The target was a secretion system C-terminal sorting domain-containing protein from Bacteroidota. Its site was a largely polar patch of loops and adjoining strands, here paired with an antibody Fv.

Target: MKQAIILSFLTLLLYVNVQAQDATNAVKVFPNPATNVVNIIGLLNTSTAQITIRDINGNQVLHHQWRIKNNALNIPISNLKKGIYLISIRSDLQTIQRKFYKQ

Starting Fv: VH: QVQLVQSGAEVKKPGASVKVSCKASGYTFTERNIHWVRQAPGQGLEWMGRIDPYDGDTKYAPRLQDRVTMTRDTSTSTVYMELSSLRSEDTAVYYCASHFPPDDYWGQGTTVTVSS VL: DVVMTQSPLSLPVTLGQPASISCKSSQSLLYSNGNSVLNWFQQRPGQSPRRLIYQVSKRSPGVPDRFSGSGSGTDFTLKISRVEAEDVGVYYCLQASDDLSLFGQGTRLEIK

Modelled complex:
Amino acid sequence: MKQAIILSFLTLLLYVNVQAQDATNAVKVFPNPATNVVNIIGLLNTSTAQITIRDINGNQVLHHQWRIKNNALNIPISNLKKGIYLISIRSDLQTIQRKFYKQ
Amino acid sequence: QVQLVQSGAEVKKPGASVKVSCKASGYTFTERNIHWVRQAPGQGLEWMGRIDPYDGDTKYAPRLQDRVTMTRDTSTSTVYMELSSLRSEDTAVYYCASHFPPDDYWGQGTTVTVSS
Amino acid sequence: DVVMTQSPLSLPVTLGQPASISCKSSQSLLYSNGNSVLNWFQQRPGQSPRRLIYQVSKRSPGVPDRFSGSGSGTDFTLKISRVEAEDVGVYYCLQASDDLSLFGQGTRLEIK
């Protein structure tokens, strides 16, 4: 019992340290697969960001200029065909690229 | 190609104002923020503020916010930085920059000299 | 207020040797703000500054792979694995957010 508690505590300490090192990579895209909306969290807030979505052939299927608030974006995708997409988000603070699957 | 072209050198007396222009080309002007950075002779870089050309939203360094005003003219793709109540300590090279990682573009700099 | 402190302020280096520049924030970029990111800039003599590193560790286009950035929390490091003559200049860290950016004091790199 005491050894299991100590090991869990050491695992938590290692987890916290890993999270601190990877904070700039904490951007998540969900749900994946997505149906109607793709959510992106862990973004830096900015007055203006360029958002593009490209299909597997490189065709741009969405381009918006949006403010990022609350470290997040919610992007409607109901009109996209089923498939794999690359989302790119660029601002004066960061560049993020992520894949998602539309079902 | 992206270019930021600034107005020419200025000589001003203490208490005056200066207005420096920065004309952007090679990209859609309203899509990227413009930052202003200055550098006094022999000194480091000082961030002054930024403007969003889409709606004119501004943020200023607290040290300067009482004296700095940034504006833009979308019809000429130009941003302006005005610094009032000039002091000798404001003698510097003033840069505009388009920070848009991984891209980074700077104007050529504008020397402002404040002397009696 | 957040202060960015660089060390050393002057860095003489022998050609081909490594160099390391430290940048420390008075408050954690991860925990104090949640919306800040660290960058490194180089200013060669007589030139405008240029971004070397963005998002802590990502190299800008055209930046040689001998430059690397690392760090987290309050402590950040720029490393040059083998200093070359064109690396002479002043290096600045920048803590950047939407509403405030703060440069370090600069580190002058010279060939000795």

All structures and binding effects described here were computed, and none was measured. Numbering runs sequentially along each chain; antibody residues carry VH or VL, and unprefixed residues are the target's. Each mutant was built on and compared with the reference, the best design so far.

The first mutant was VH F100D + VH P101H + VL N35I. VH Phe100 had rested against Gln50, Arg90 and Ser91, VH Pro101 against Asp92, and VL Asn35 had hydrogen-bonded to Asn45 and Asn71. Binding was predicted to diminish sharply. The Fv moved; the aspartate paired with Arg90 and the histidine spanned Asp92 to Thr95, gains perhaps outweighed by lost aromatic packing and VL hydrogen bonds.

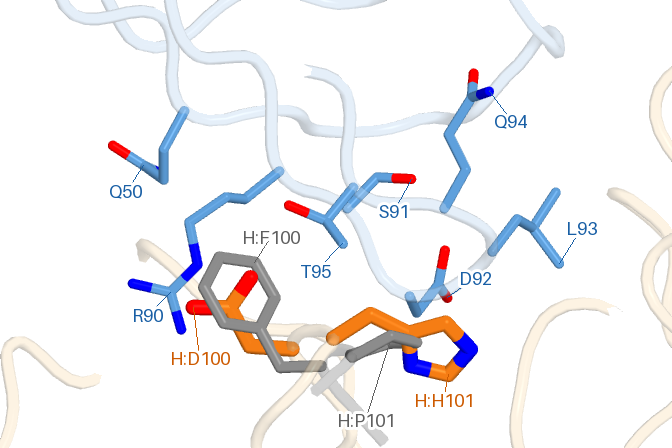
VH P101H + VH F100D beside Gln50 and Arg90 to Thr95, with old side chains gray, new ones orange and target residues blue. In every panel, a dashed line is a polar contact in that particular model; the text follows the consensus of the predictions, so the two can differ.

In VL A96V + VL D98F, the alanine had grazed Leu93, while the aspartate had bonded to the Ser47 backbone, close to the like-charged Asp92. The pair was predicted to diminish binding. Valine met Leu93 and phenylalanine covered Asn45 to Ser47, possibly a poor trade for hydrogen bonding on this polar loop.

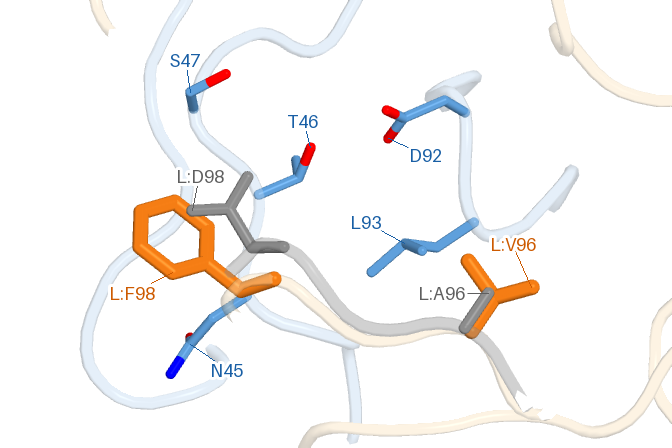
VL D98F + VL A96V beside Asn45 to Ser47, Asp92 and Leu93.

Next came VH H35Y + VH D55N + VH P101H. VH His35 had hydrogen-bonded to Asp92, VH Pro101 lay against it, and VH Asp55 had no lasting contact. Predicted binding diminished greatly. No reliable complex emerged, though crowding around Asp92 was conceivable.

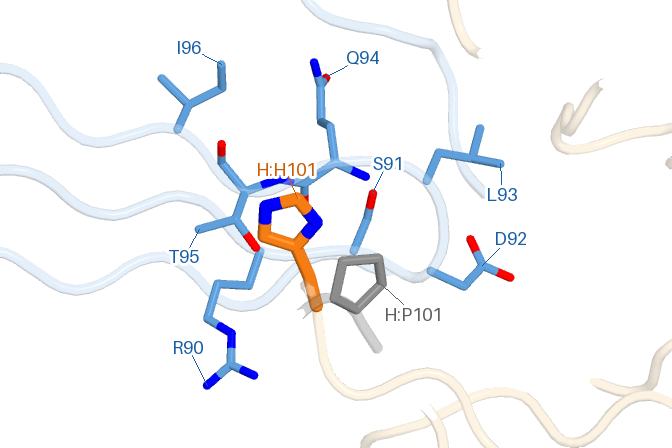
VH P101H overlaid on the earlier pose, beside Arg90 to Ile96.

VH D55T + VH F100L replaced the unengaged aspartate and the ring beside Gln50, Arg90 and Ser91. This was predicted to diminish binding. Threonine remained unengaged; leucine kept Arg90 and Ser91 but missed Gln50, and its branched shape may have fitted less well.

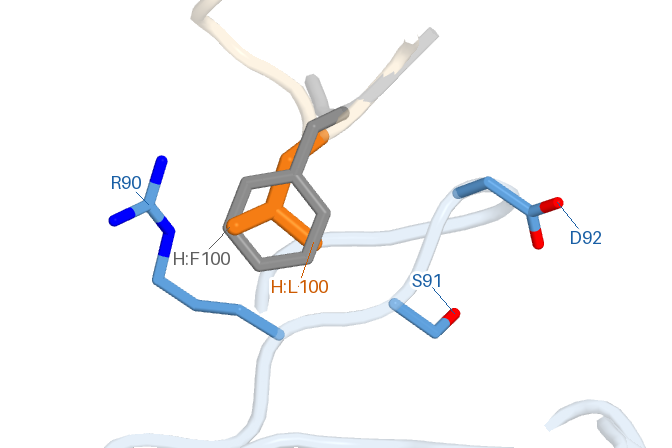
VH F100L near Arg90, Ser91 and Asp92, with the old binder overlaid on the new pose.

VH H99L + VH F100M changed the same ring and a histidine that skimmed Asp92. The mutant was predicted to boost binding and became the reference. Leucine also skimmed Asp92, and hydrogen bonds to Thr46, Ser47 and Thr48 rearranged. Methionine touched the same residues as the previous mutant's leucine, so contacts alone gave no explanation, although its flexibility may have helped.

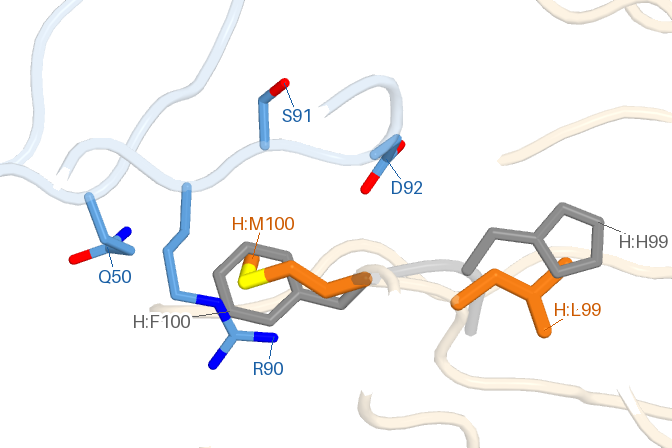
VH F100M + VH H99L near Gln50 and Arg90 to Asp92.

VL A96L + VL D98L altered the alanine near Leu93 and the aspartate, now hydrogen-bonded to Thr46 and Ser47. Binding was predicted to diminish steeply. The Fv repositioned, VL Leu96 only brushed Asp92 and Leu93, and VL Leu98 touched Thr46 without bonding. Added nonpolar bulk again seemed unsuitable here.

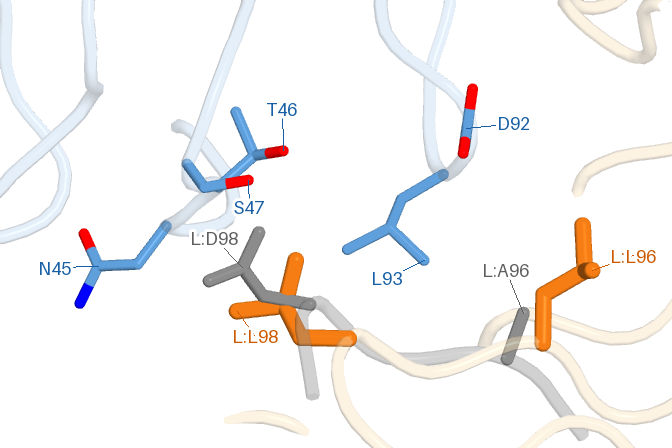
VL D98L + VL A96L beside Asn45 to Ser47, Asp92 and Leu93.

In VH L99M + VH P101L + VL Y31D, the leucine and proline had bordered Asp92, and the tyrosine had no persistent partner. A boost in binding was predicted, making this the reference. In an adjusted pose, VH Leu101 lay along Asp92 to Thr95 and bonded backbone to backbone with Ser91, as an amide NH can and proline cannot. VH Met99 grazed Asp92, and VL Asp31 grazed Leu44 and Asn71. Histidine had made the same contacts as VH Leu101, so leucine's nonpolar shape or the accompanying changes probably mattered.

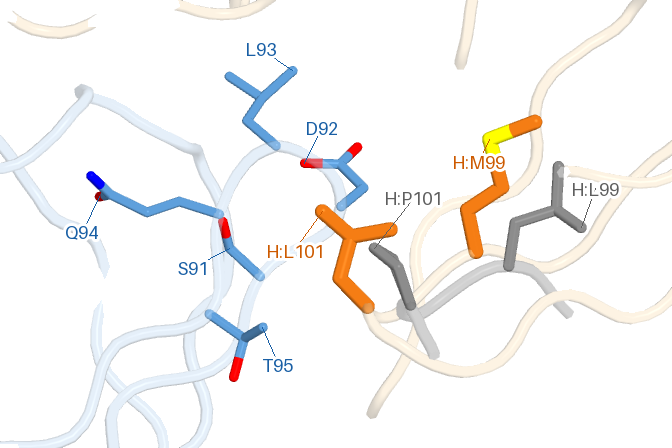
VH P101L + VH L99M along Ser91 to Thr95.

VH E31N + VL K58A + VL D98A changed residues that had met Gln50, Thr95 (faintly), and Asn45 and Thr46, respectively. Together they were predicted to diminish binding. Asparagine preserved the Gln50 contacts, while the alanines lost Thr95 and Thr46. These small losses did not clearly account for the result.

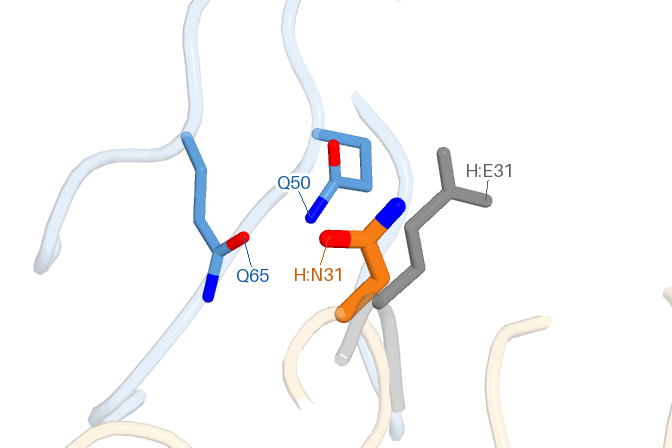
VH E31N beside Gln50 and Gln65.

Before VH T30S + VH N33T + VH R50G, the threonine had a backbone bond with Gln65, the asparagine bonded to Ser47 and Asp92, and the arginine brushed Ser47. The changes were predicted to diminish binding severely. Serine kept its bond, but VH Thr33 merely leaned on Asp92, glycine touched nothing, and VH Asp52 released Ser47. Dismantling this polar network was the likely cost.

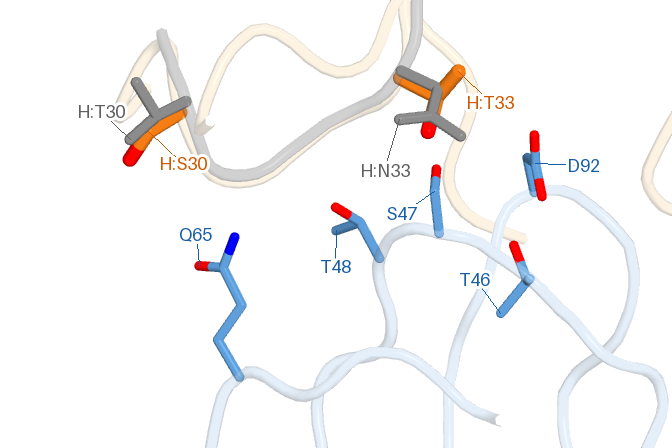
VH N33T + VH T30S near Thr46 to Thr48, Gln65 and Asp92.

VL Y54L + VL A96P + VL S97G replaced a framework tyrosine against Thr95 and neighbours at the edge of Leu93. Predicted binding diminished. Proline reached Leu93, but leucine scarcely met Thr95, and VH Asn33 and VH Asp52 lost their Ser47 bonds, suggesting a disturbance across both chains.

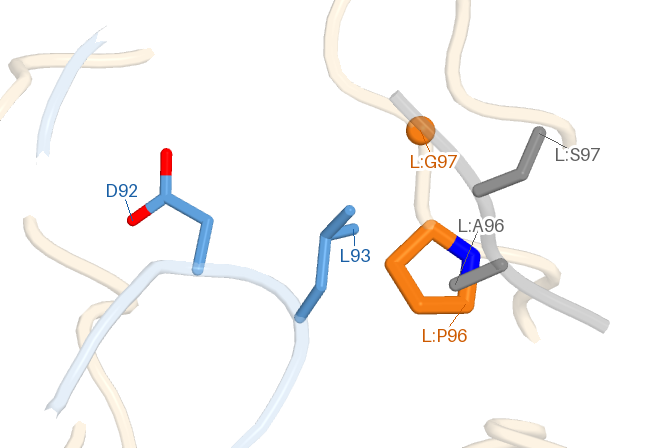
VL A96P + VL S97G near Asp92 and Leu93.

In VH D52T + VL N33Y, the aspartate had bonded to Ser47 and Thr48, and the asparagine had just reached Gly42 and Asn71. This pair was predicted to boost binding and was carried forward as the reference. Threonine kept the Ser47 bond and nestled against Thr48, while tyrosine covered Gly42 and Asn71. VH Arg50 and VL Asp98 also regained bonds to Ser47. Broader packing alongside these hydrogen bonds plausibly helped.

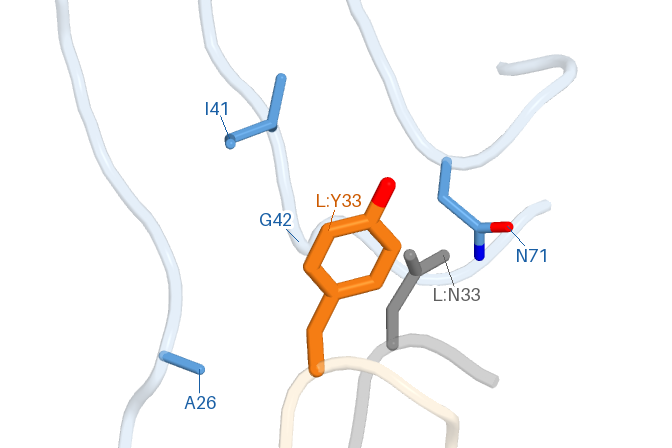
VL N33Y beside Ala26, Ile41, Gly42 and Asn71.

VH Y54K + VL D98E exchanged a tyrosine glancing off Gln65 and the aspartate engaging Asn45 to Ser47. Binding was predicted to stay about level. Lysine remained marginal, and the longer glutamate formed a salt bridge with Arg67 but lost the Ser47 bond, perhaps an even exchange.

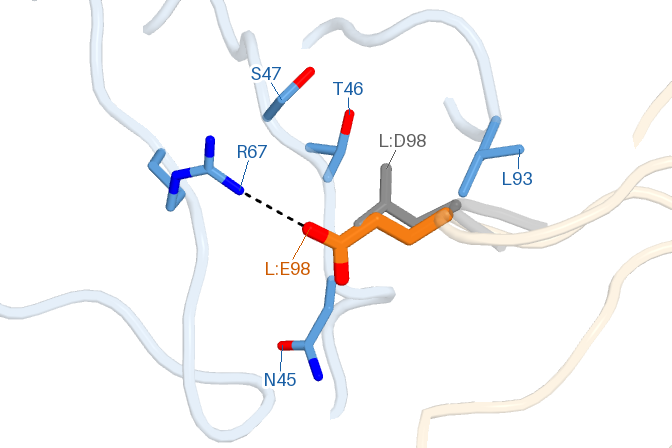
VL D98E near Asn45 to Ser47, Arg67 and Leu93.

VH Y54K + VL K58S + VL D98E repeated those changes and also replaced the lysine skimming Thr95. Again, little difference in binding was predicted. The Arg67 bridge recurred and serine made no contact, implying that VL Lys58 contributed little.

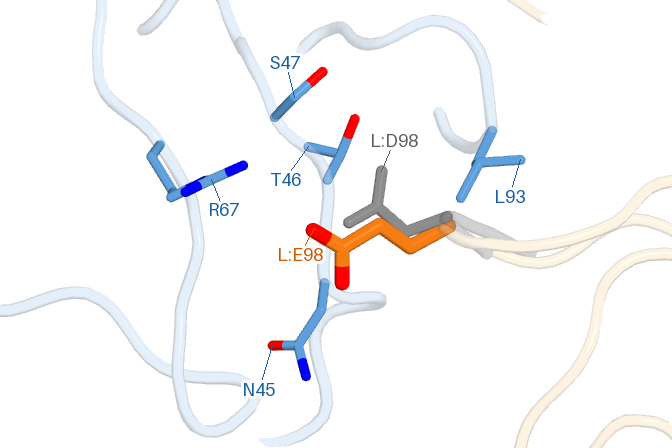
VL D98E in this mutant, near Asn45 to Ser47, Arg67 and Leu93.

In VH E31S + VH M100S + VH P102Y, the glutamate had met Gln50, the methionine Gln50, Arg90 and Ser91, and the proline had brushed Arg90 and Thr95. Binding was predicted to diminish drastically. The complex could not be modelled dependably, leaving lost packing or a reshaped CDR-H3 as conjectures.

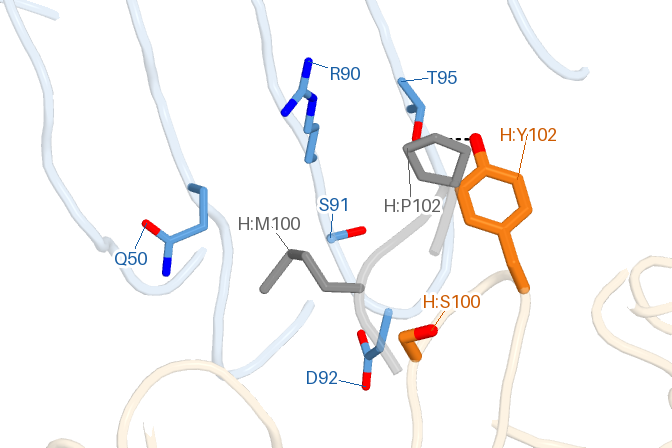
VH M100S + VH P102Y near Gln50, Arg90 to Asp92 and Thr95.

VH R32L + VH Y54W replaced an arginine near the like-charged Arg90 and the tyrosine bordering Gln65. The mutant was predicted to diminish binding. Leucine made no contact and tryptophan pressed against Gln65. Easing repulsion and adding packing would ordinarily help; the loss of the VH Arg50 bond to Ser47 may have offset both.

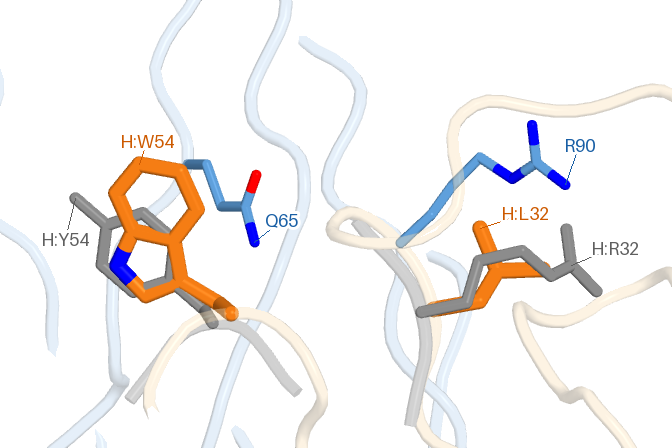
VH Y54W + VH R32L near Gln65 and Arg90.

In VL D31N + VL G34E + VL D98A, VL Asp31 had grazed Leu43, Leu44 and Asn71, the glycine had no partner, and VL Asp98 engaged Asn45 to Ser47. Predicted binding was essentially unchanged. The Fv resettled, with asparagine and glutamate unengaged and alanine making only faint contact. VL Asn35 gained a bond to Asn71, possibly compensating; the VL Asp98 side chain appeared dispensable here.

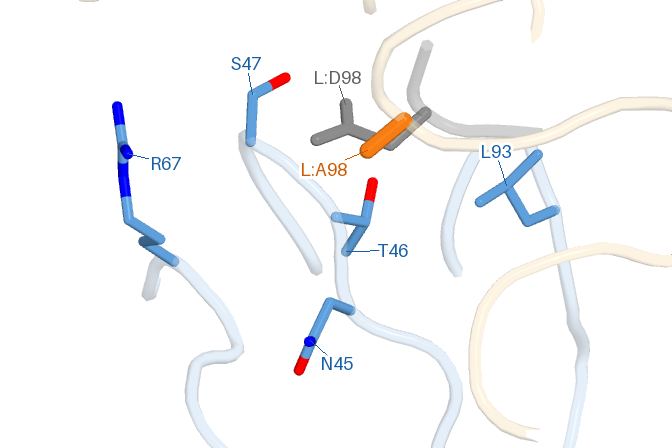
VL D98A near Asn45 to Ser47, Arg67 and Leu93.

The best design overall carried VH D52T + VH H99M + VH F100M + VH P101L + VL Y31D + VL N33Y. It was predicted to boost binding greatly over the start, with a confidently modelled interface.

Final Fv: VH: QVQLVQSGAEVKKPGASVKVSCKASGYTFTERNIHWVRQAPGQGLEWMGRITPYDGDTKYAPRLQDRVTMTRDTSTSTVYMELSSLRSEDTAVYYCASMMLPDDYWGQGTTVTVSS VL: DVVMTQSPLSLPVTLGQPASISCKSSQSLLDSYGNSVLNWFQQRPGQSPRRLIYQVSKRSPGVPDRFSGSGSGTDFTLKISRVEAEDVGVYYCLQASDDLSLFGQGTRLEIK

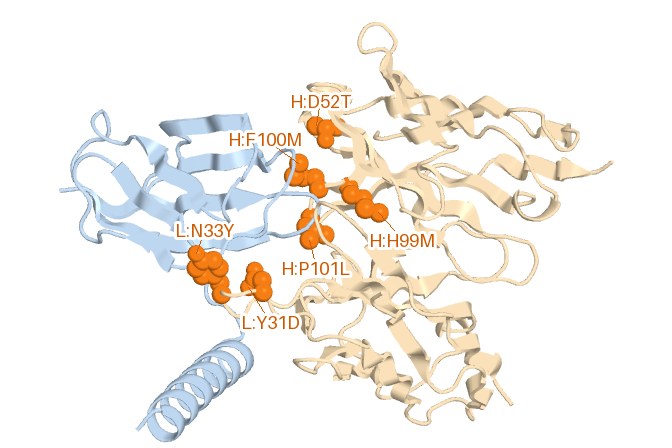
The final complex, with the target pale blue, the Fv pale orange and side chains that differ from the start as orange spheres.

Although changes came in groups, obscuring individual credit, the predictions favored flexible, nonpolar CDR-H3 side chains along Arg90 to Thr95: methionine at VH 99 and VH 100 and leucine at VH 101, with VH Asp103 pairing with Arg90. Around Ser47 and Asp92 they favored hydrogen-bonding side chains, namely VH Asn33, His35, Arg50 and Thr52. Tyrosines suited VL 33, over Gly42 and Asn71, and VL 54, against Thr95. VL 98 tolerated either acid and, in one setting, alanine. The features to avoid, judging from mutants with diminished predicted binding, were hydrophobic bulk at VL 98, anything larger than alanine at VL 96, short polar residues at VH 100, histidine at VH 101, and removal of the hydrogen bonds to Asp92.